# Fitting a nanobody to a tail assembly chaperone

A tryptophan flanked by acidic residues marks this binding site, on a tail assembly chaperone from Hyphomicrobiales. Beside it lie a hydrophobic helical surface and a proline-rich loop. Every structure and outcome here is a model's prediction, plausible but untested by experiment.

Target: MEQIPDEPEPLPGAELYLSAFHDLSGDRQYGAMGGAGPIPWLALDRWAGRAGLDGDDFDRLVRMVRAVDAEWLADQAERAEAERQRQKRD

Starting nanobody: QVQLQESGGGLVQAGGSLRLSCAGSGRTRLILYMAWFRQAPGKEREFVSSILTYIGYPVYRDSVKGRFTIARDNAANAVYLQMNSLKPEDTAVYYCAALDVVTSEYYWGQGTQVTVSS

A model of the two together, with the target as the first chain:
């Protein structure tokens, strides 16, 4: 769409973690009321295995994805509460 | 929205050292990476170093390995770049960047000038 010739390249090393988080977000289970659950361990383990990660690379991926996932879930919970408060006022 | 503010730039003799700082404020919860880029006059902006925010894992461009060290202070929401054995080719405006993991969008600081005289 837009062309910005001076835009920098994506951060080196970021693609793996971005890909993992976005791919694995599709594997979440959602409750009957639509609340998001965490990324399942088995999905993360399989994703890392197919990416060829082992040893320190595997551990690093797991630590990063779990930490980001926890923050994402907290952010989602905050957004849901804020929306409920707006609806009460309206 | 994340605001980034760089500091620590200046004029230094070749072989000297500088320490750059980048302080992040605002909604930093979903920031995956923080990084340093630099841009010399008439050249494209280039990657210098990055760090994974939660685990402290660093990456460096080859030309600065062994001379530059990136570190993060989680308590201060700050990233530092220790630059040793500086060379005239390190002269550039250095920019701090942060990557939002959800949107894949970058936030940028205003830049700090580093000038290395021969």
């Amino acid at each position: 769409m837009e062309q910005i010739p001076d835009e920098p390249e994506p951060l080196p090393g970021a693609e793996l973690y971005l890909s993992a988080f976005h791919d694995l977000s599709g594997d979440r289970q959602y409750g009957a009321m639509g609340g998001a659950g965490p990324i399942p361990w088995l999905a993360l383990d399989r994703w890392a295995g197919r990416a060829g990660l082992d040893g320190d690379d595997f551990d690093r991926l797991v630590r990063m994805v779990r930490a980001v996932d926890a923050e994402w879930l907290a952010d989602q919970a905050e957004r849901a509460e804020a929306e409920r408060q707006r609806q009460k006022r309206d | 929205q994340v605001q980034l503010q760089e500091s620590g730039g200046g004029l230094v003799q070749a072989g000297g050292s500088l320490r750059l700082s980048c302080a992040g404020s605002g909604r930093t919860r979903l920031i995956l990476y923080m990084a340093w880029f630099r841009q010399a006059p008439g050249k494209e902006r280039e990657f210098v170093s990055s760090i994974l925010t939660y685990i402290g894992y660093p990456v460096y461009r080859d030309s600065v390995k062994g001379r530059f060290t990136i570190a993060r202070d989680n308590a201060a929401n700050a990233v530092y770049l220790q630059m040793n054995s500086l060379k005239p080719e390190d002269t550039a405006v250095y920019y701090c960047a942060a990557l939002d993991v959800v949107t894949s969008e970058y936030y940028w600081g205003q830049g700090t000038q580093v000038t290395v005289s021969s």

Numbering runs sequentially along each chain, without an antibody scheme. The nanobody's CDR1 reaches the target's Trp72 and its acidic neighbors, CDR2 lies against Met64, and CDR3 and the framework meet the loop. All swaps are in the nanobody, and each design is built on and compared with the best design so far.

## 1. What happens with Arg29 to Thr and Leu32 to Ile?

Result: Computed binding holds steady, and neither swap is kept. In CDR1, Thr29 gives up arginine's salt bridges to the target's Glu71 and Glu78. Ile32 stays on the hydrophobic surface, trading Leu18 for Val68. Either those bridges add little, or other changes offset their loss.

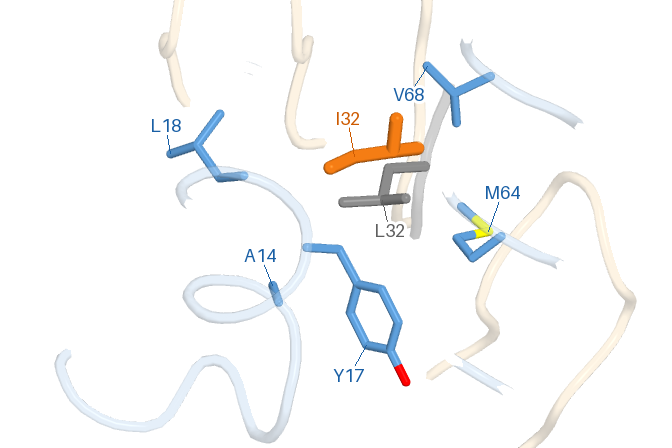
Leu32 to Ile near the target's Tyr17, Leu18, Met64 and Val68, with the old side chain gray, the new one orange and target residues blue. Only one of the repeated predictions is pictured each time, with dashes for its possible hydrogen bonds; the discussion ignores those that don't recur across predictions.

## 2. How about Arg29 to Phe and Tyr57 to His?

Result: Computed binding goes down, so both are dropped. Phe29 only grazes the target's Glu71, while His57 in CDR2 still rests on Arg60. A greasy ring may suit this acidic patch poorly, but lost salt bridges alone are a weak explanation, since Thr29 lost them too.

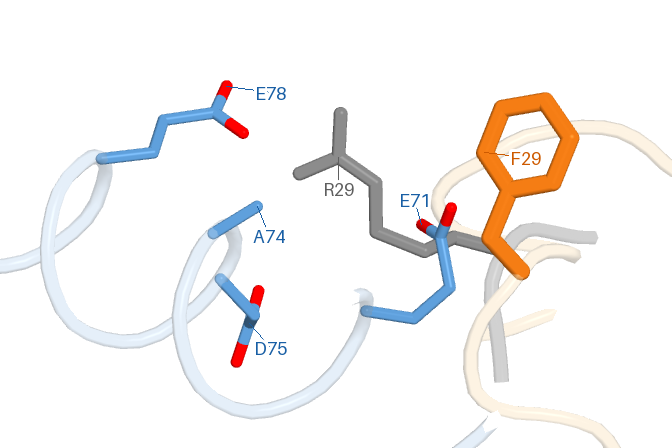
Arg29 to Phe beside the target's Glu71, Asp75 and Glu78.

## 3. What do Tyr54 to Ala and Ser104 to Gly do?

Result: Up goes computed binding, making this the best design so far. In CDR2, Tyr54 covered the target's Met64, Ala67, Val68 and Glu71; alanine touches only Met64. In CDR3, Gly104 loses serine's faint contact with Leu18 and His22. The nanobody's Leu32 also shifts onto Val68. Removing bulk may let the loops settle, though neither swap can be credited alone.

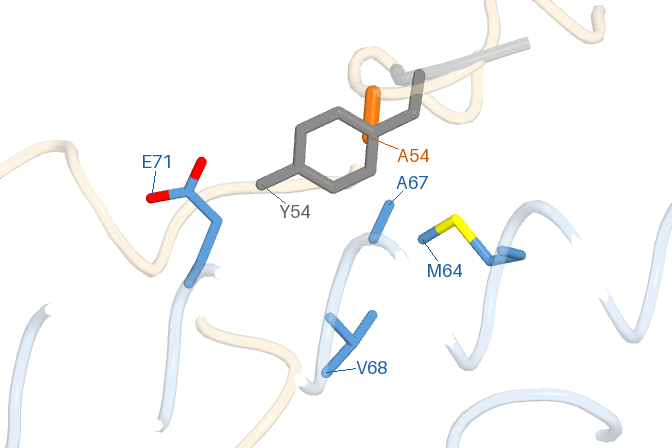
Tyr54 to Ala against the target's Met64, Ala67, Val68 and Glu71.

## 4. And Val59 to Ile with Tyr106 to Phe?

Result: Computed binding barely moves, and the pair is set aside. The longer Ile59 in CDR2 reaches the target's Pro12. In CDR3, Phe106 keeps Leu11 but, lacking a hydroxyl, loses the hydrogen bond to Pro8's backbone, along with the packing there. Gain and loss may cancel.

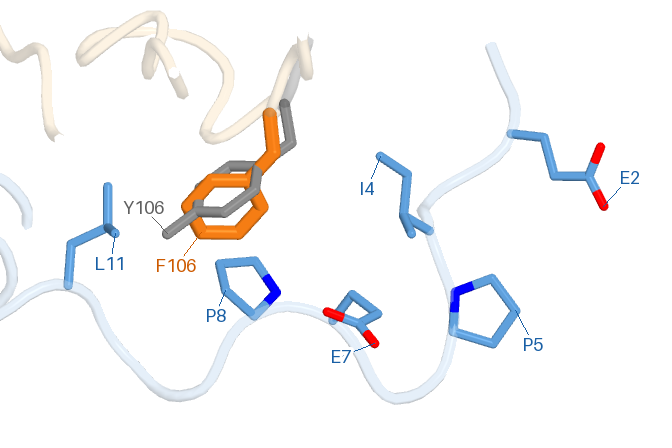
Tyr106 to Phe near the target's Pro8 and Leu11.

## 5. Where do Leu32 to Ser and Leu52 to Ile lead?

Result: They bring computed binding down and are discarded. Leu32 lay against the target's Val68 and Glu71, whereas serine only brushes Met64 and Val68. Ile52 in CDR2 keeps Tyr17 and Met64 and adds Arg60. A small polar residue on an oily surface is the likelier problem.

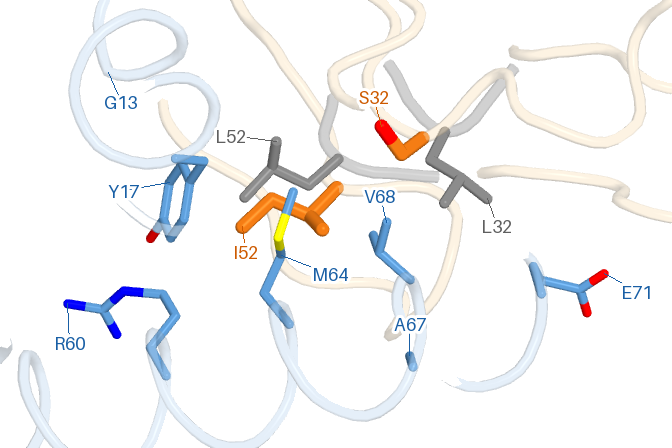
Leu52 to Ile and Leu32 to Ser near the target's Tyr17, Arg60, Met64 and Val68.

## 6. What about Leu30 to His and Leu99 to Lys?

Result: Computed binding goes down, and both leucines stay. His30 in CDR1 gains a hydrogen bond to the target's Asp75 but leaves Glu71. Lys99 in CDR3 still lies against Leu11 and Leu18, bringing a charge among hydrophobic side chains. That could cost more than the new bond returns.

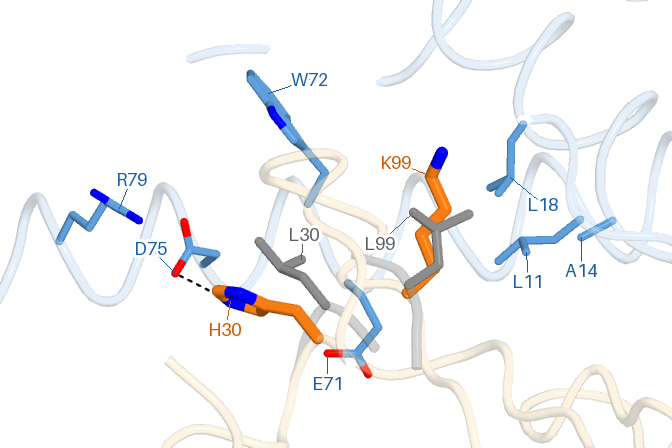
Leu30 to His and Leu99 to Lys near the target's Asp75, Leu11 and Leu18.

## 7. How do Leu52 to Arg and Tyr106 to Leu fare?

Result: Computed binding goes down sharply, and the pair is rejected. The model cannot place the nanobody reliably, so there are no new contacts to read. Leu52 sat against the target's Tyr17 and Met64, a plausibly awkward spot for a long, charged arginine. Position 106 also loses the tyrosine that held Pro8 and Leu11.

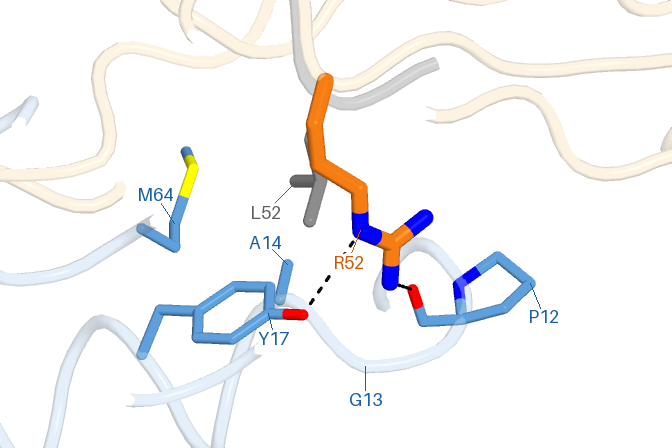
Leu52 to Arg near the target's Tyr17 and Met64.

## 8. What comes of Ala54 to Asp and Leu99 to Met?

Result: There is no real change in computed binding, and neither is adopted. Asp54 loses touch with the target's Met64, while Met99 keeps Leu11 but releases Leu18. The nanobody's Leu52 picks up Ala14, Leu18 and Val68, perhaps compensating.

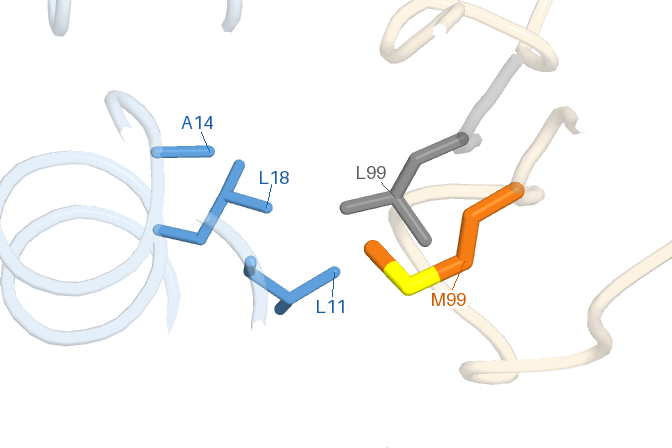
Leu99 to Met near the target's Leu11, Ala14 and Leu18.

## 9. What follows from Arg27 to Glu and Leu32 to Val?

Result: Down goes computed binding, so neither carries forward. Arg27 in CDR1 formed a salt bridge with the target's Asp75, despite sitting near the positive Arg79. Glutamate has the wrong charge for that bridge and finds no lasting partner. The shorter Val32 keeps Val68 and trades Glu71 for Met64. Either swap could contribute.

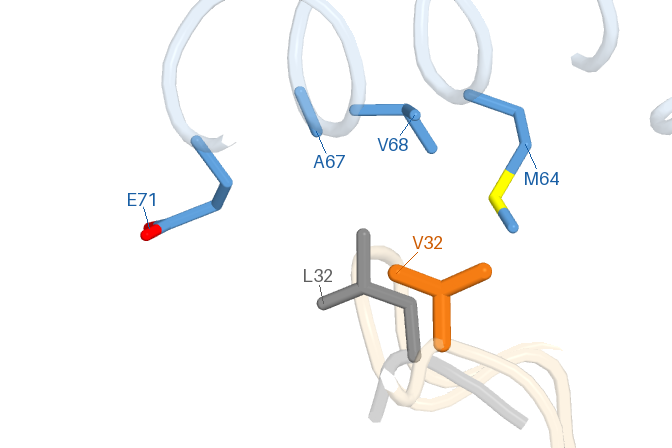
Leu32 to Val near the target's Met64, Val68 and Glu71.

## 10. What does Tyr33 to His do alone?

Result: Computed binding goes down, and histidine is not kept. Tyr33 in CDR1 lay along the target's loop from Leu11 to Ala14 and hydrogen-bonded to Pro12's backbone. Histidine retains only Leu11 and Ala14. It may hold a polar ring against nonpolar residues without a bond to pay for it.

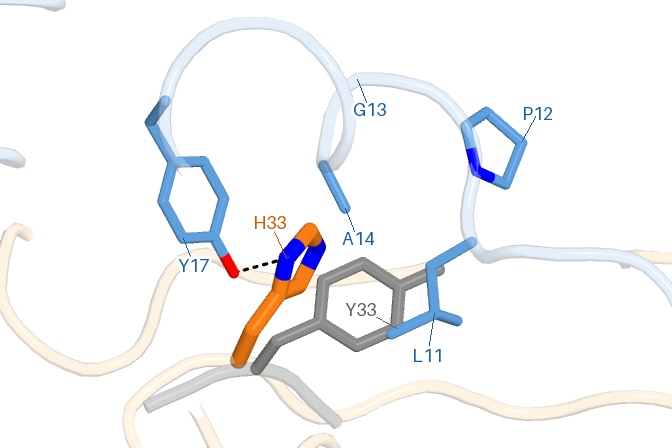
Tyr33 to His beside the target's Leu11, Pro12, Gly13 and Ala14.

## 11. And Tyr33 to Ala?

Result: Computed binding goes up, giving a new best design so far. Alanine also loses the hydrogen bond and scarcely reaches the target's Leu11 and Ala14. However, the nanobody's Leu30 regains Trp72, and Leu32 moves from Val68 back to Tyr17 and Leu18. Removing the ring seems to let these neighbors seat better, which histidine did not achieve.

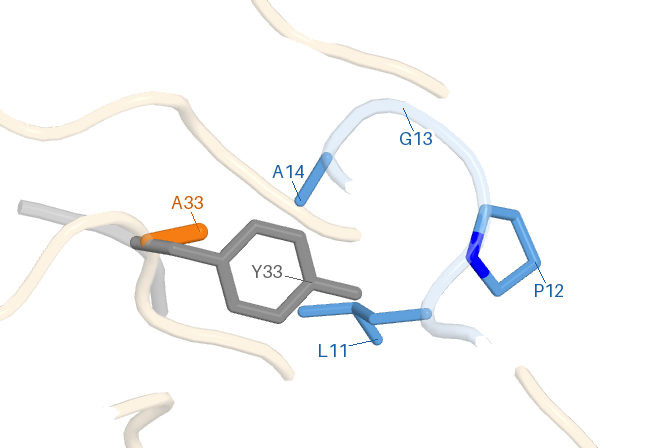
Tyr33 to Ala beside the target's Leu11, Pro12, Gly13 and Ala14.

## 12. What is the effect of Tyr57 to Glu?

Result: Computed binding stays level, so tyrosine remains. Glutamate replaces packing against the target's Arg60 with a salt bridge, while the nanobody's Ser50 loses its hydrogen bond to Pro12's backbone. A charge pair must make up for shedding water, and this one may only break even.

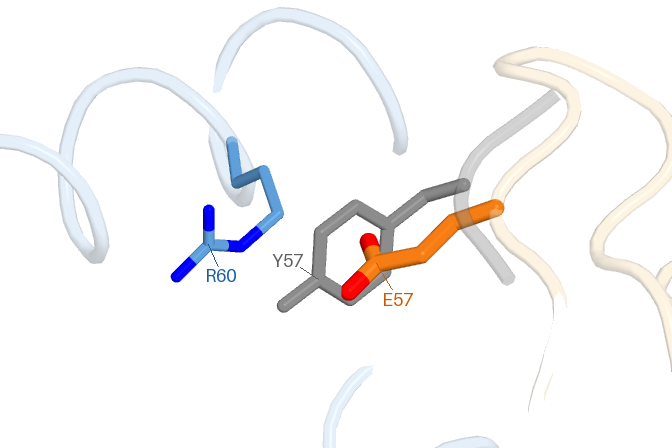
Tyr57 to Glu facing the target's Arg60.

## 13. How about Glu105 to Lys and Tyr106 to Leu?

Result: This pair sends computed binding up and becomes the best design so far. In CDR3, Glu105 had no stable contact; lysine lightly touches the target's Pro5 and Glu9, and its charge may suit this acidic stretch. Leu106 gives up Leu11 but keeps packing and a backbone hydrogen bond with Glu9. The credit cannot be divided, though Leu106's presence here points to Arg52 as the trouble in design 7.

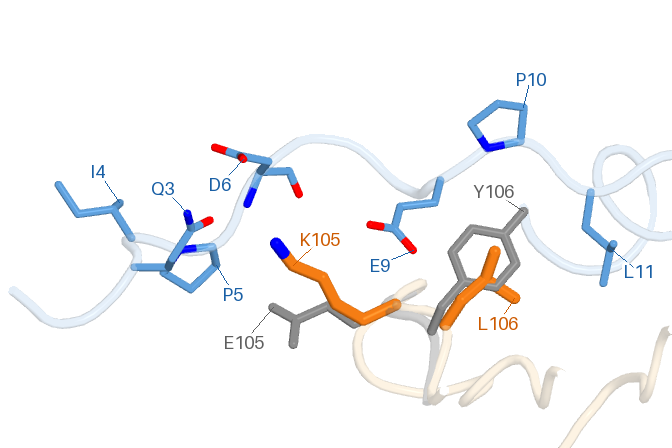
Tyr106 to Leu and Glu105 to Lys near the target's Pro5, Glu9 and Leu11.

## 14. What happens with Leu32 to Phe and Asp100 to Gly?

Result: Computed binding goes down, and both are abandoned. Phe32 adds the target's Ala14 and Val68 to leucine's Tyr17, Leu18 and Met64. Gly100 loses a faint contact with Leu18, and the nanobody's Val102 loses its backbone hydrogen bond to His22. The ring may crowd the surface, or glycine may loosen CDR3.

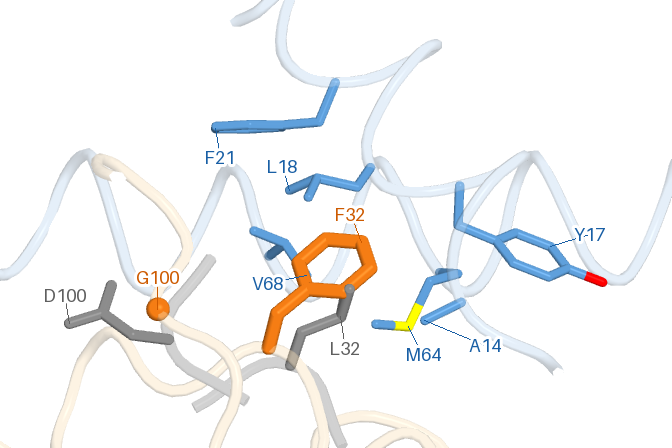
Leu32 to Phe and Asp100 to Gly near the target's Tyr17, Leu18, Met64 and Val68.

## 15. Where do Leu52 to Asn and Tyr57 to Phe lead?

Result: With these, computed binding goes down, so neither stays. Asn52 hydrogen-bonds to the backbone of the target's Gly13 and keeps Tyr17 and Met64, but loses Ala14. Phe57 rests on Arg60 as tyrosine did. The polar amide in a hydrophobic spot is the more probable cause.

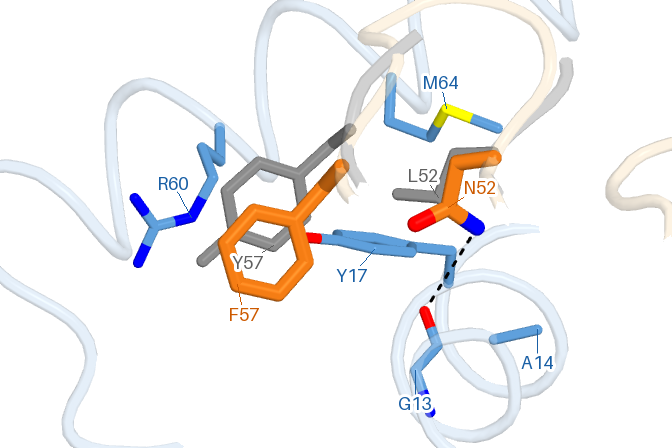
Leu52 to Asn and Tyr57 to Phe near the target's Gly13, Tyr17, Arg60 and Met64.

## 16. What does Tyr57 to Arg do?

Result: Computed binding is essentially unchanged, and the swap is left out. Arg57 lies against the target's Arg60 despite their shared charge. Since glutamate also made no difference, charge seems to matter little here.

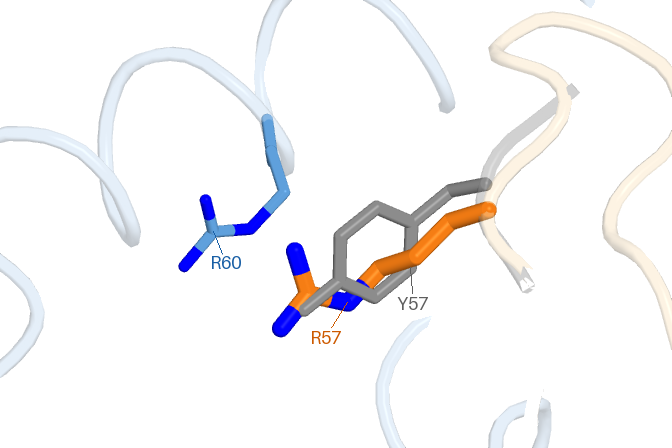
Tyr57 to Arg facing the target's Arg60.

## What this target wants

Design 13 is the best overall, with a confidently modelled interface and computed binding far above the start. It carries Tyr33 to Ala, Tyr54 to Ala, Ser104 to Gly, Glu105 to Lys and Tyr106 to Leu.

Final nanobody: QVQLQESGGGLVQAGGSLRLSCAGSGRTRLILAMAWFRQAPGKEREFVSSILTAIGYPVYRDSVKGRFTIARDNAANAVYLQMNSLKPEDTAVYYCAALDVVTGKLYWGQGTQVTVSS

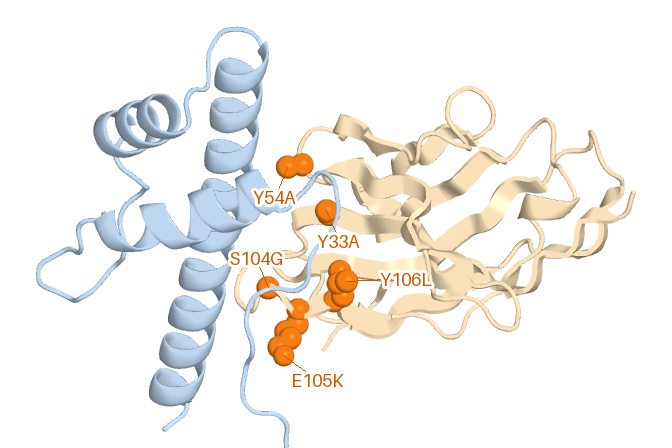
The final complex, with the target pale blue, the nanobody pale orange and side chains that differ from the start as orange spheres.

The predictions favor medium-sized hydrophobic side chains on the target's helices: nanobody Leu30 against Trp72, Leu32 against Tyr17, Leu18 and Met64, and Leu52 against Ala14, Tyr17 and Met64. Around the target's Leu11, they favor nonpolar residues such as Phe37, Phe47 and Leu99. CDR3 adds backbone hydrogen bonds to the target's Glu9 and His22.

They also favor alanine at nanobody position 33 and, on evidence from paired swaps, small residues at 54 and 104, Lys105 with Leu106, and keeping Arg27 opposite the target's Asp75. Position 57 accepts either charge.

The predictions argue against histidine at 33 and, less directly, against polar or charged residues at 32, 52 and 99. Extra contacts alone are no guide: here, computed binding goes up when tyrosines give way to smaller side chains.